Biochemist: The target is a DUF403 domain-containing protein from Sulfolobaceae, possibly just one domain of it, and the binder is an antibody Fv.

Target: MISKSTSYKIFWAGRYLERIENLSRTCLLLLDKGLPLQDFQKYLGINEDIVKYIQRNFEIMREDIRSFGNEKVMNAVASLEGAVYSSKESREYFASVLRFTLLLGEIIEDEISPKNIVNIPKKQEEIKTQSNS

Starting design: VH: EVQLQESGPSLVKPSQTLSLTCSVTGDTINVRFWSWIRKFPGNKLEYMGYIRYDGETNYHPSLKSRISITRDTSKNQYYLQLNSVTTEDTATYYCASNMGTVWGAGTTVTVSS VL: DIVLTQSPATLSVTPGDSVSLSCRASQSIYFVLHWYQQKSHESPRLLIKYADELESGIPSRFSGSGSGTDFTLSINSVETEDFGMYFCQQLLQLPYTFGGGTKLEIK

Computed backbone of the complex, before any changes:
Amino acid sequence: MISKSTSYKIFWAGRYLERIENLSRTCLLLLDKGLPLQDFQKYLGINEDIVKYIQRNFEIMREDIRSFGNEKVMNAVASLEGAVYSSKESREYFASVLRFTLLLGEIIEDEISPKNIVNIPKKQEEIKTQSNS
Amino acid sequence: EVQLQESGPSLVKPSQTLSLTCSVTGDTINVRFWSWIRKFPGNKLEYMGYIRYDGETNYHPSLKSRISITRDTSKNQYYLQLNSVTTEDTATYYCASNMGTVWGAGTTVTVSS
Amino acid sequence: DIVLTQSPATLSVTPGDSVSLSCRASQSIYFVLHWYQQKSHESPRLLIKYADELESGIPSRFSGSGSGTDFTLSINSVETEDFGMYFCQQLLQLPYTFGGGTKLEIK
């Protein structure tokens, strides 16, 4: 029962993490092409400022991660929180959010990776490649 | 503008408790992270620990048995307590915000009999 | 503990030279590394956040680069006020270790 609840939180943390990554990456692309963000907001059915939407999705994700995150993960969440609520503007804002979203994703992946569970040296990709040959 | 100022004794005897205060102006300690860092003779820096905006603390593993970081939000101050000091604890002690964004001026503490 | 190794230990230069200071981590710290300057009789000052983000109020002649285990602080056209100690710090996991420092001194 507790493991099912935790599994649900992990799944949705991943969904929200990907959503924030996708939002910030797309906003960067549009800004780099000189395109307005309004069409993107309309396409998604967003009736609020895109920054406010990102903040709301971050808060949901943070609560999901709190149920299973260790110190290293929660510190990465705090770093992303700093970016999400920063006073940076336009391109700099979305670049910062993307950077720390990707960092958080890498840290979560490394913390739950099979290589962190296995007592074998950190040459898993080489062992895997040799076994396929 | 955030400013931090350390205060406390400059001389502490071995086996006693070192107690320092960091007074914060320009921001409330209910946000961010608030750290203690020390610099030993010979320019070696050591991160001692922090108190987080919600009161949670984390410490350097080698200090965990004798360190305590606390706060008083009504005074906008946070504190370092280091028990059972030895001459090896002689250092300049700094308080710092946001993992080192702003540092206090530092206070030199000598542990000597 | 994550060990940060700074090199060189001392770097003697003439004002106007461009220099690079190295920090190497014993394991990957992604980009979670800060650079500090400490001049004589002053407290440390944050220069660079997260490997490459220039702190507000720091001159643009300072820049940072690197990720993983190898990091560089660059100073383009050193000025007389730049002489002093430089430290790197990882903030990935406790203890948040510092490097041993690089002393930048006038030739």

Where does the antibody sit?

Structural biologist: On a helical surface. Numbering sequentially along each chain, the light chain covers the target's hydrophobic F100, L103 and I107, the charged R99 and the polar stretch around K72 and N75, while heavy-chain F33 touches target A78. All structures and effects here come from computational prediction, with no experiment to confirm them.

Biochemist: What does light-chain Y30R/V32F do?

Structural biologist: Y30 lies against target L103, E106 and I107 and hydrogen-bonds to D110, and V32 also touches L103. The mutant is a far poorer predicted binder, with no reliable placement. Losing the ring or crowding L103 could each be responsible.

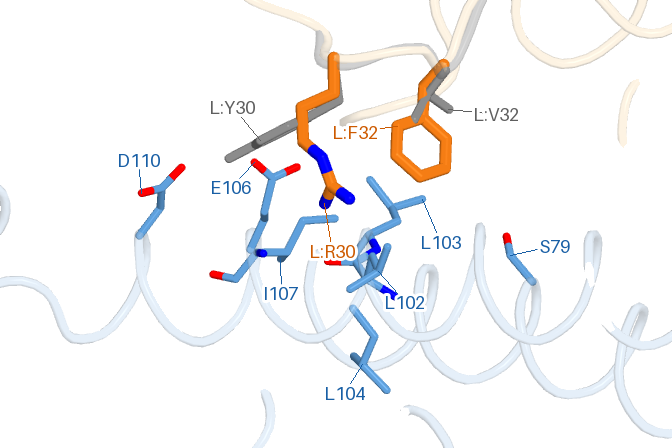
Light-chain Y30R/V32F is shown near target L103, E106, I107 and D110, with old side chains gray, new ones orange and target residues blue. These views use one predicted model apiece and draw its polar contacts as dashes; the text follows the consensus of the predictions, so the two can differ.

Biochemist: And heavy-chain I29S/F33V?

Structural biologist: I29 has no consistent target contact, and F33 rests on A78. The pair is computed to be favorable and becomes the best design so far. Neither new residue holds a contact, but heavy-chain R32 gains a salt bridge to target E81 while nearing the like-charged R62. That bridge may explain the gain.

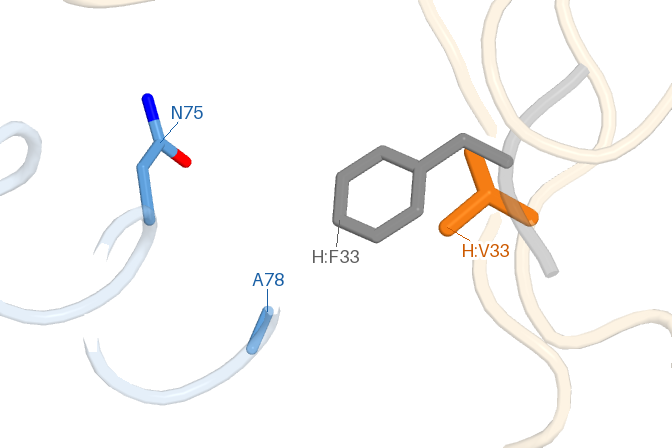
Heavy-chain F33V is shown with target N75 and A78.

Biochemist: What about adding heavy-chain V31I with light-chain L92F?

Structural biologist: V31 makes no lasting contact, while L92 leans on target K72 and hydrogen-bonds through its backbone to N75. This is predicted to be very harmful, so neither is kept. No dependable binding mode emerges, and the contacts don't show which mutation is responsible.

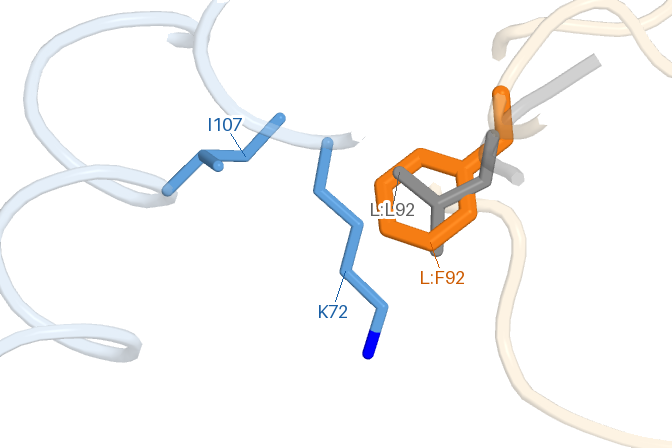
Light-chain L92F is shown with target K72 and I107.

Biochemist: How does light-chain Y30I/Y50I fare?

Structural biologist: Y30 still lies along target L103 and I107, while Y50 touches F100 and hydrogen-bonds to S79 and, through a backbone contact, R99. The mutant is predicted to bind much more weakly. The antibody relocates, with I30 on target N22 and R25, and I50 on L44 and I46. Isoleucine has neither ring nor hydroxyl, so the original site probably loses its anchors.

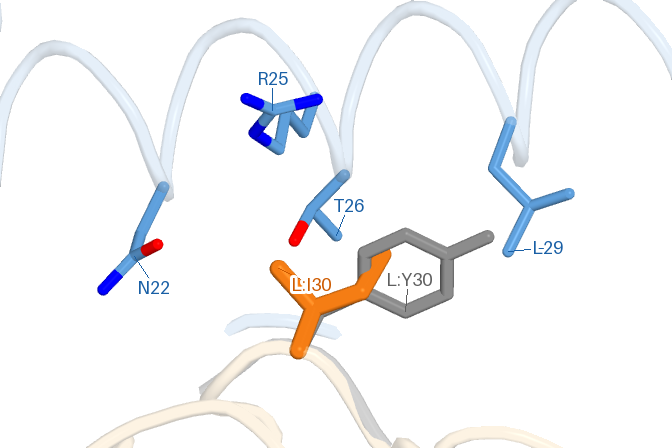
Light-chain Y30I is shown with target N22, R25, T26 and L29.

Biochemist: Suppose we take heavy-chain Y53G with light-chain Q93S.

Structural biologist: Y53 only grazes target R62 and E81, and Q93 sits against K72. This mutant is a better predicted binder and is now the best design so far. S93 keeps the K72 contact, G53 has no steady partner, and heavy-chain R32 is no longer close to target R62. Relieving that repulsion may help, though the two mutations can't be separated.

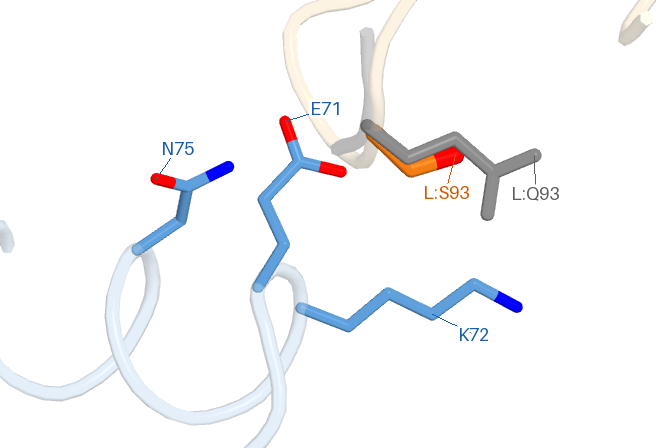
Light-chain Q93S is shown with target E71, K72 and N75.

Biochemist: What happens with light-chain F31Y/L94I?

Structural biologist: F31 nestles against target R99, F100 and L103, and L94 touches E71, with a backbone hydrogen bond too. The pair is computed to be strongly unfavorable, leaving the antibody's position uncertain. An added hydroxyl may suit that greasy patch poorly, or isoleucine's branching may disturb the loop.

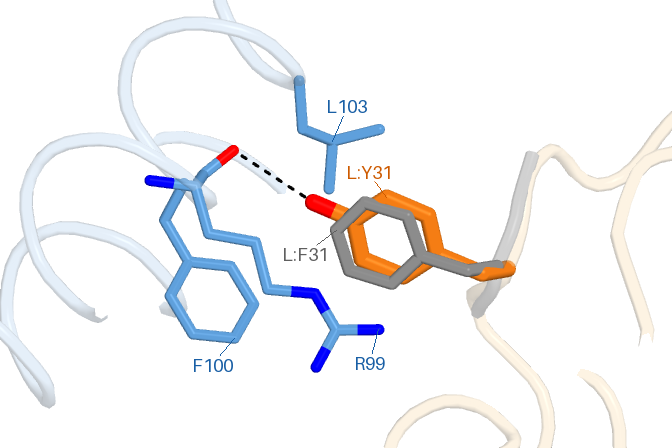
Light-chain F31Y is shown with target R99, F100 and L103.

Biochemist: And light-chain Y30R/Y96L?

Structural biologist: Y30 spans target L103 to D110, and Y96 hydrogen-bonds to E71 and N75. The mutant is predicted to bind far more weakly, without a credible complex. Arginine might seem suited to the acidic E106 and D110, but any such attraction apparently fails to offset losing two tyrosines.

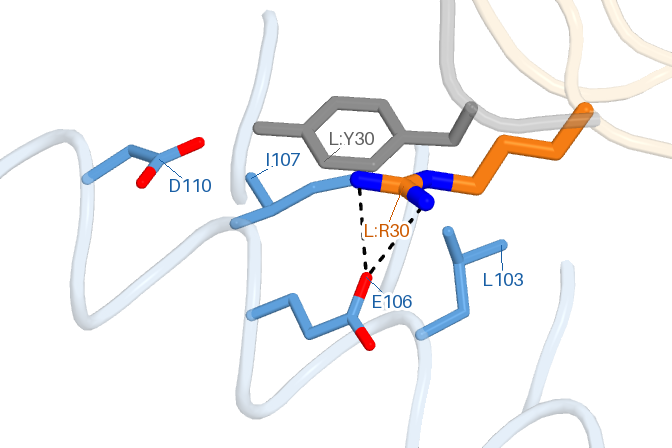
Light-chain Y30R is shown with target L103, E106, I107 and D110.

Biochemist: What about light-chain E53Q/Y96F?

Structural biologist: E53 forms a salt bridge with target R99, and Y96 has its bonds to E71 and N75. The result is a poorer predicted binder and is set aside. Q53 only brushes R99 and F100, and F96 hardly reaches E71 and N75. Both keep their shape, so the missing charge, the missing hydroxyl or both probably account for the drop.

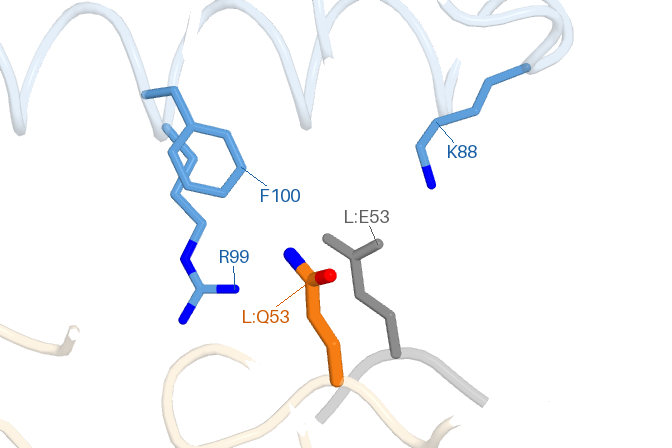
Light-chain E53Q is shown with target K88, R99 and F100.

Biochemist: How about light-chain Y30V/L92A?

Structural biologist: Y30 covers target L103, E106 and I107, and L92 rests on K72. Shrinking both is predicted to be very harmful, and the antibody finds no convincing position. The shorter side chains probably leave too much of that surface uncovered.

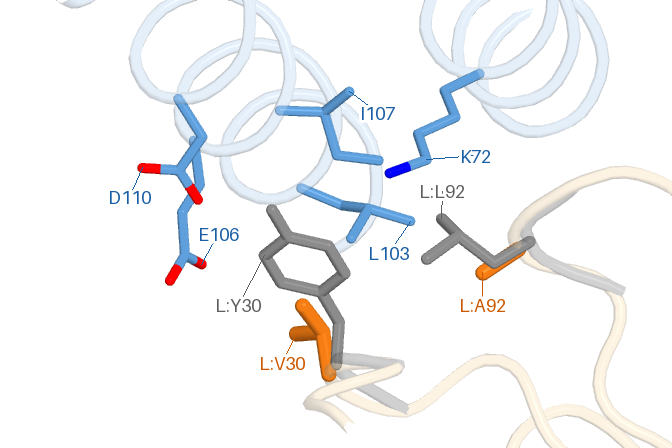
Light-chain Y30V/L92A is shown with target K72, L103, E106, I107 and D110.

Biochemist: And light-chain Y30N/L94R?

Structural biologist: Y30 has those same contacts plus its bond to target D110, and L94 lies against E71. This is a much poorer predicted binder, again with no trustworthy placement. Asparagine can hydrogen-bond but lacks tyrosine's broad face, and arginine may fit poorly despite the acidic E71 nearby.

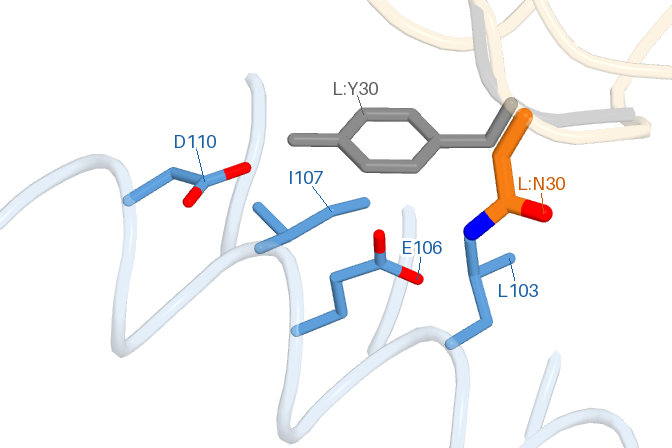
Light-chain Y30N is shown with target L103, E106, I107 and D110.

Biochemist: What does light-chain V32I/L92F/S93E/Y96W do?

Structural biologist: V32 touches target L103, L92 and S93 meet K72, and Y96 bonds to E71 and N75. The set is computed to be highly unfavorable, with no settled pose. All four residues grow, so crowding is plausible, but none can be singled out.

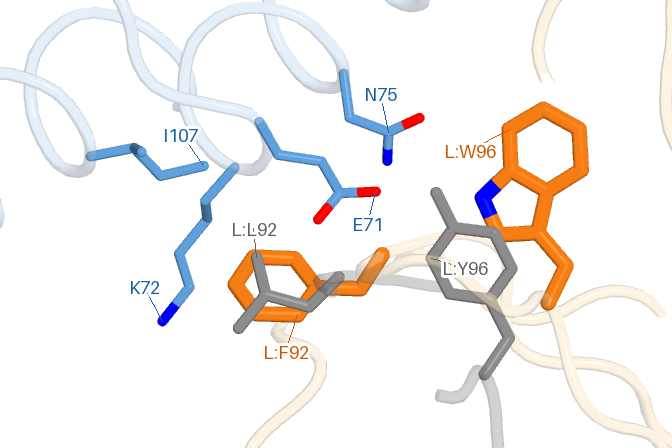
Light-chain L92F/Y96W is shown with target E71, K72, N75 and I107.

Biochemist: And heavy-chain R32W with light-chain Q27Y/F31Y/Y50S?

Structural biologist: In the best design so far, R32 only skims target E81, and Q27 skims K72. F31 and Y50 both engage R99 and F100. The mutant is predicted to bind much more weakly and cannot be placed reliably. Altering both rings around F100 is a likely cause, though the other mutations may contribute.

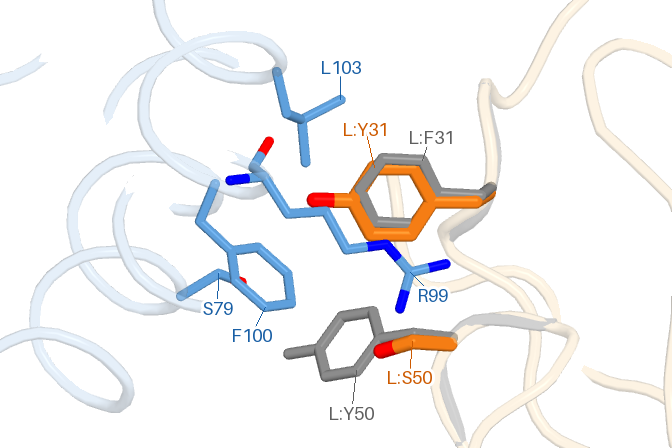
Light-chain F31Y/Y50S is shown with target S79, R99, F100 and L103.

Biochemist: What about heavy-chain V33F/E56D/G100F with light-chain L92F?

Structural biologist: The three heavy-chain residues have no regular target contact, and L92 touches K72 and bonds to N75. This mutant is predicted to bind more tightly and becomes the best design so far. The pose shifts. F92 keeps leucine's contacts and reaches target I107, while light-chain Y30 gives up I107 and D110. On the heavy chain, the restored F33 meets target A78 and E81, D56 grazes R62 and R66, and F100 has no steady contact. Heavy-chain N30 also gains target Y85 and S87, and R32 forms a salt bridge with E59.

The broader heavy-chain footprint may explain the gain. L92F also appears in two mutants with much weaker predicted binding, so its value may depend on the accompanying changes.

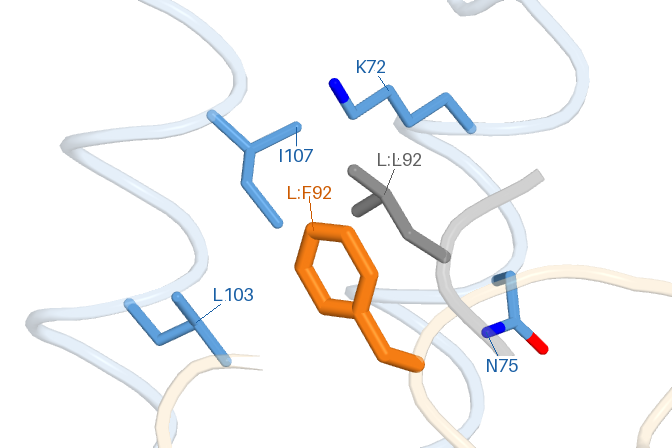
Light-chain L92F is shown with target K72, N75, L103 and I107.

Biochemist: From there, how does heavy-chain R52A with light-chain Y30S fare?

Structural biologist: R52 forms a salt bridge with target E81 and lies against the like-charged R62. Y30 now covers L103 and hydrogen-bonds to E106. The pair is predicted to be very harmful, and no clear binding mode remains. Any relief near R62 seems outweighed by losing the bridge, the ring or both.

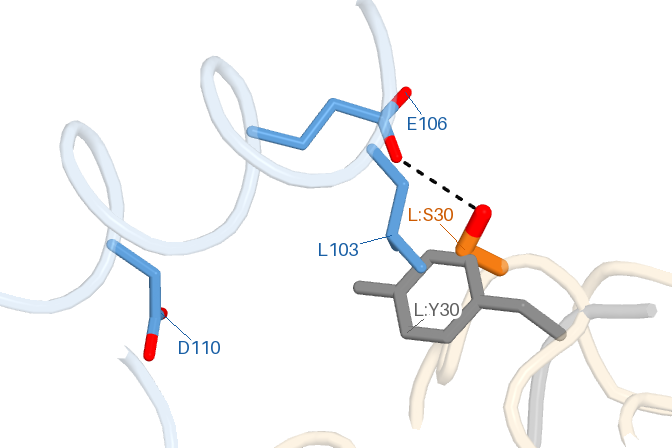
Light-chain Y30S is shown with target L103, E106 and D110.

Biochemist: And heavy-chain N58L with light-chain E53D?

Structural biologist: N58 has a marginal contact with target E71, and E53 pairs with R99. The mutant is a far poorer predicted binder and is dropped. L58 still just brushes E71, but D53 pairs with K88 instead. Heavy-chain N30 loses its bond to target S87, and light-chain V32 and L94 lose F100 and N75, respectively. Aspartate may be too short to hold R99, though N58L could also matter.

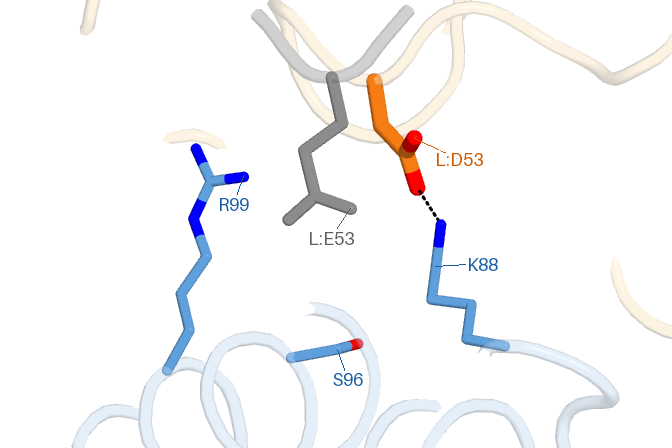
Light-chain E53D is shown with target K88, S96 and R99.

Biochemist: Which design comes out best overall?

Structural biologist: The one carrying heavy-chain I29S/Y53G/E56D/G100F and light-chain L92F/Q93S, with heavy-chain F33 back in place. It is predicted to bind far more tightly than the start, and its interface is modelled with confidence.

Final design: VH: EVQLQESGPSLVKPSQTLSLTCSVTGDTSNVRFWSWIRKFPGNKLEYMGYIRGDGDTNYHPSLKSRISITRDTSKNQYYLQLNSVTTEDTATYYCASNMFTVWGAGTTVTVSS VL: DIVLTQSPATLSVTPGDSVSLSCRASQSIYFVLHWYQQKSHESPRLLIKYADELESGIPSRFSGSGSGTDFTLSINSVETEDFGMYFCQQLFSLPYTFGGGTKLEIK

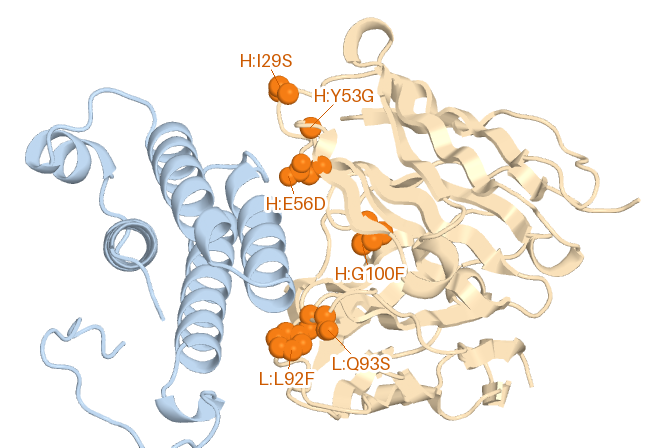
The whole final complex is shown with the target pale blue, the binder pale orange and side chains that differ from the start as orange spheres.

Biochemist: So what does this target want from a binder?

Structural biologist: The predictions favor aromatic rings at light-chain Y30, F31 and Y50, with a compact V32, over target F100 and L103. They favor acidic light-chain D52 and E53 beside target R99, with glutamate's length and charge at 53. Around target E71, K72 and N75, they favor light-chain L94, the hydroxyl of Y96 and backbone bonds from L91 and F92, whose ring also reaches I107.

On the heavy chain, the favored arrangement is mostly polar: R32 and R52 pair with target E81, R32 also with E59, and D54 with R62. N30 bonds to target S87, and F33 covers A78.

The predictions argue against replacing light-chain Y30, since every mutant that does so is computed to be far worse, and against disturbing light-chain F31, V32, Y50, E53, L94 or Y96. Positions with little or no target contact seem safer to vary, though not always. Because mutations always come in groups, each individual preference remains an inference.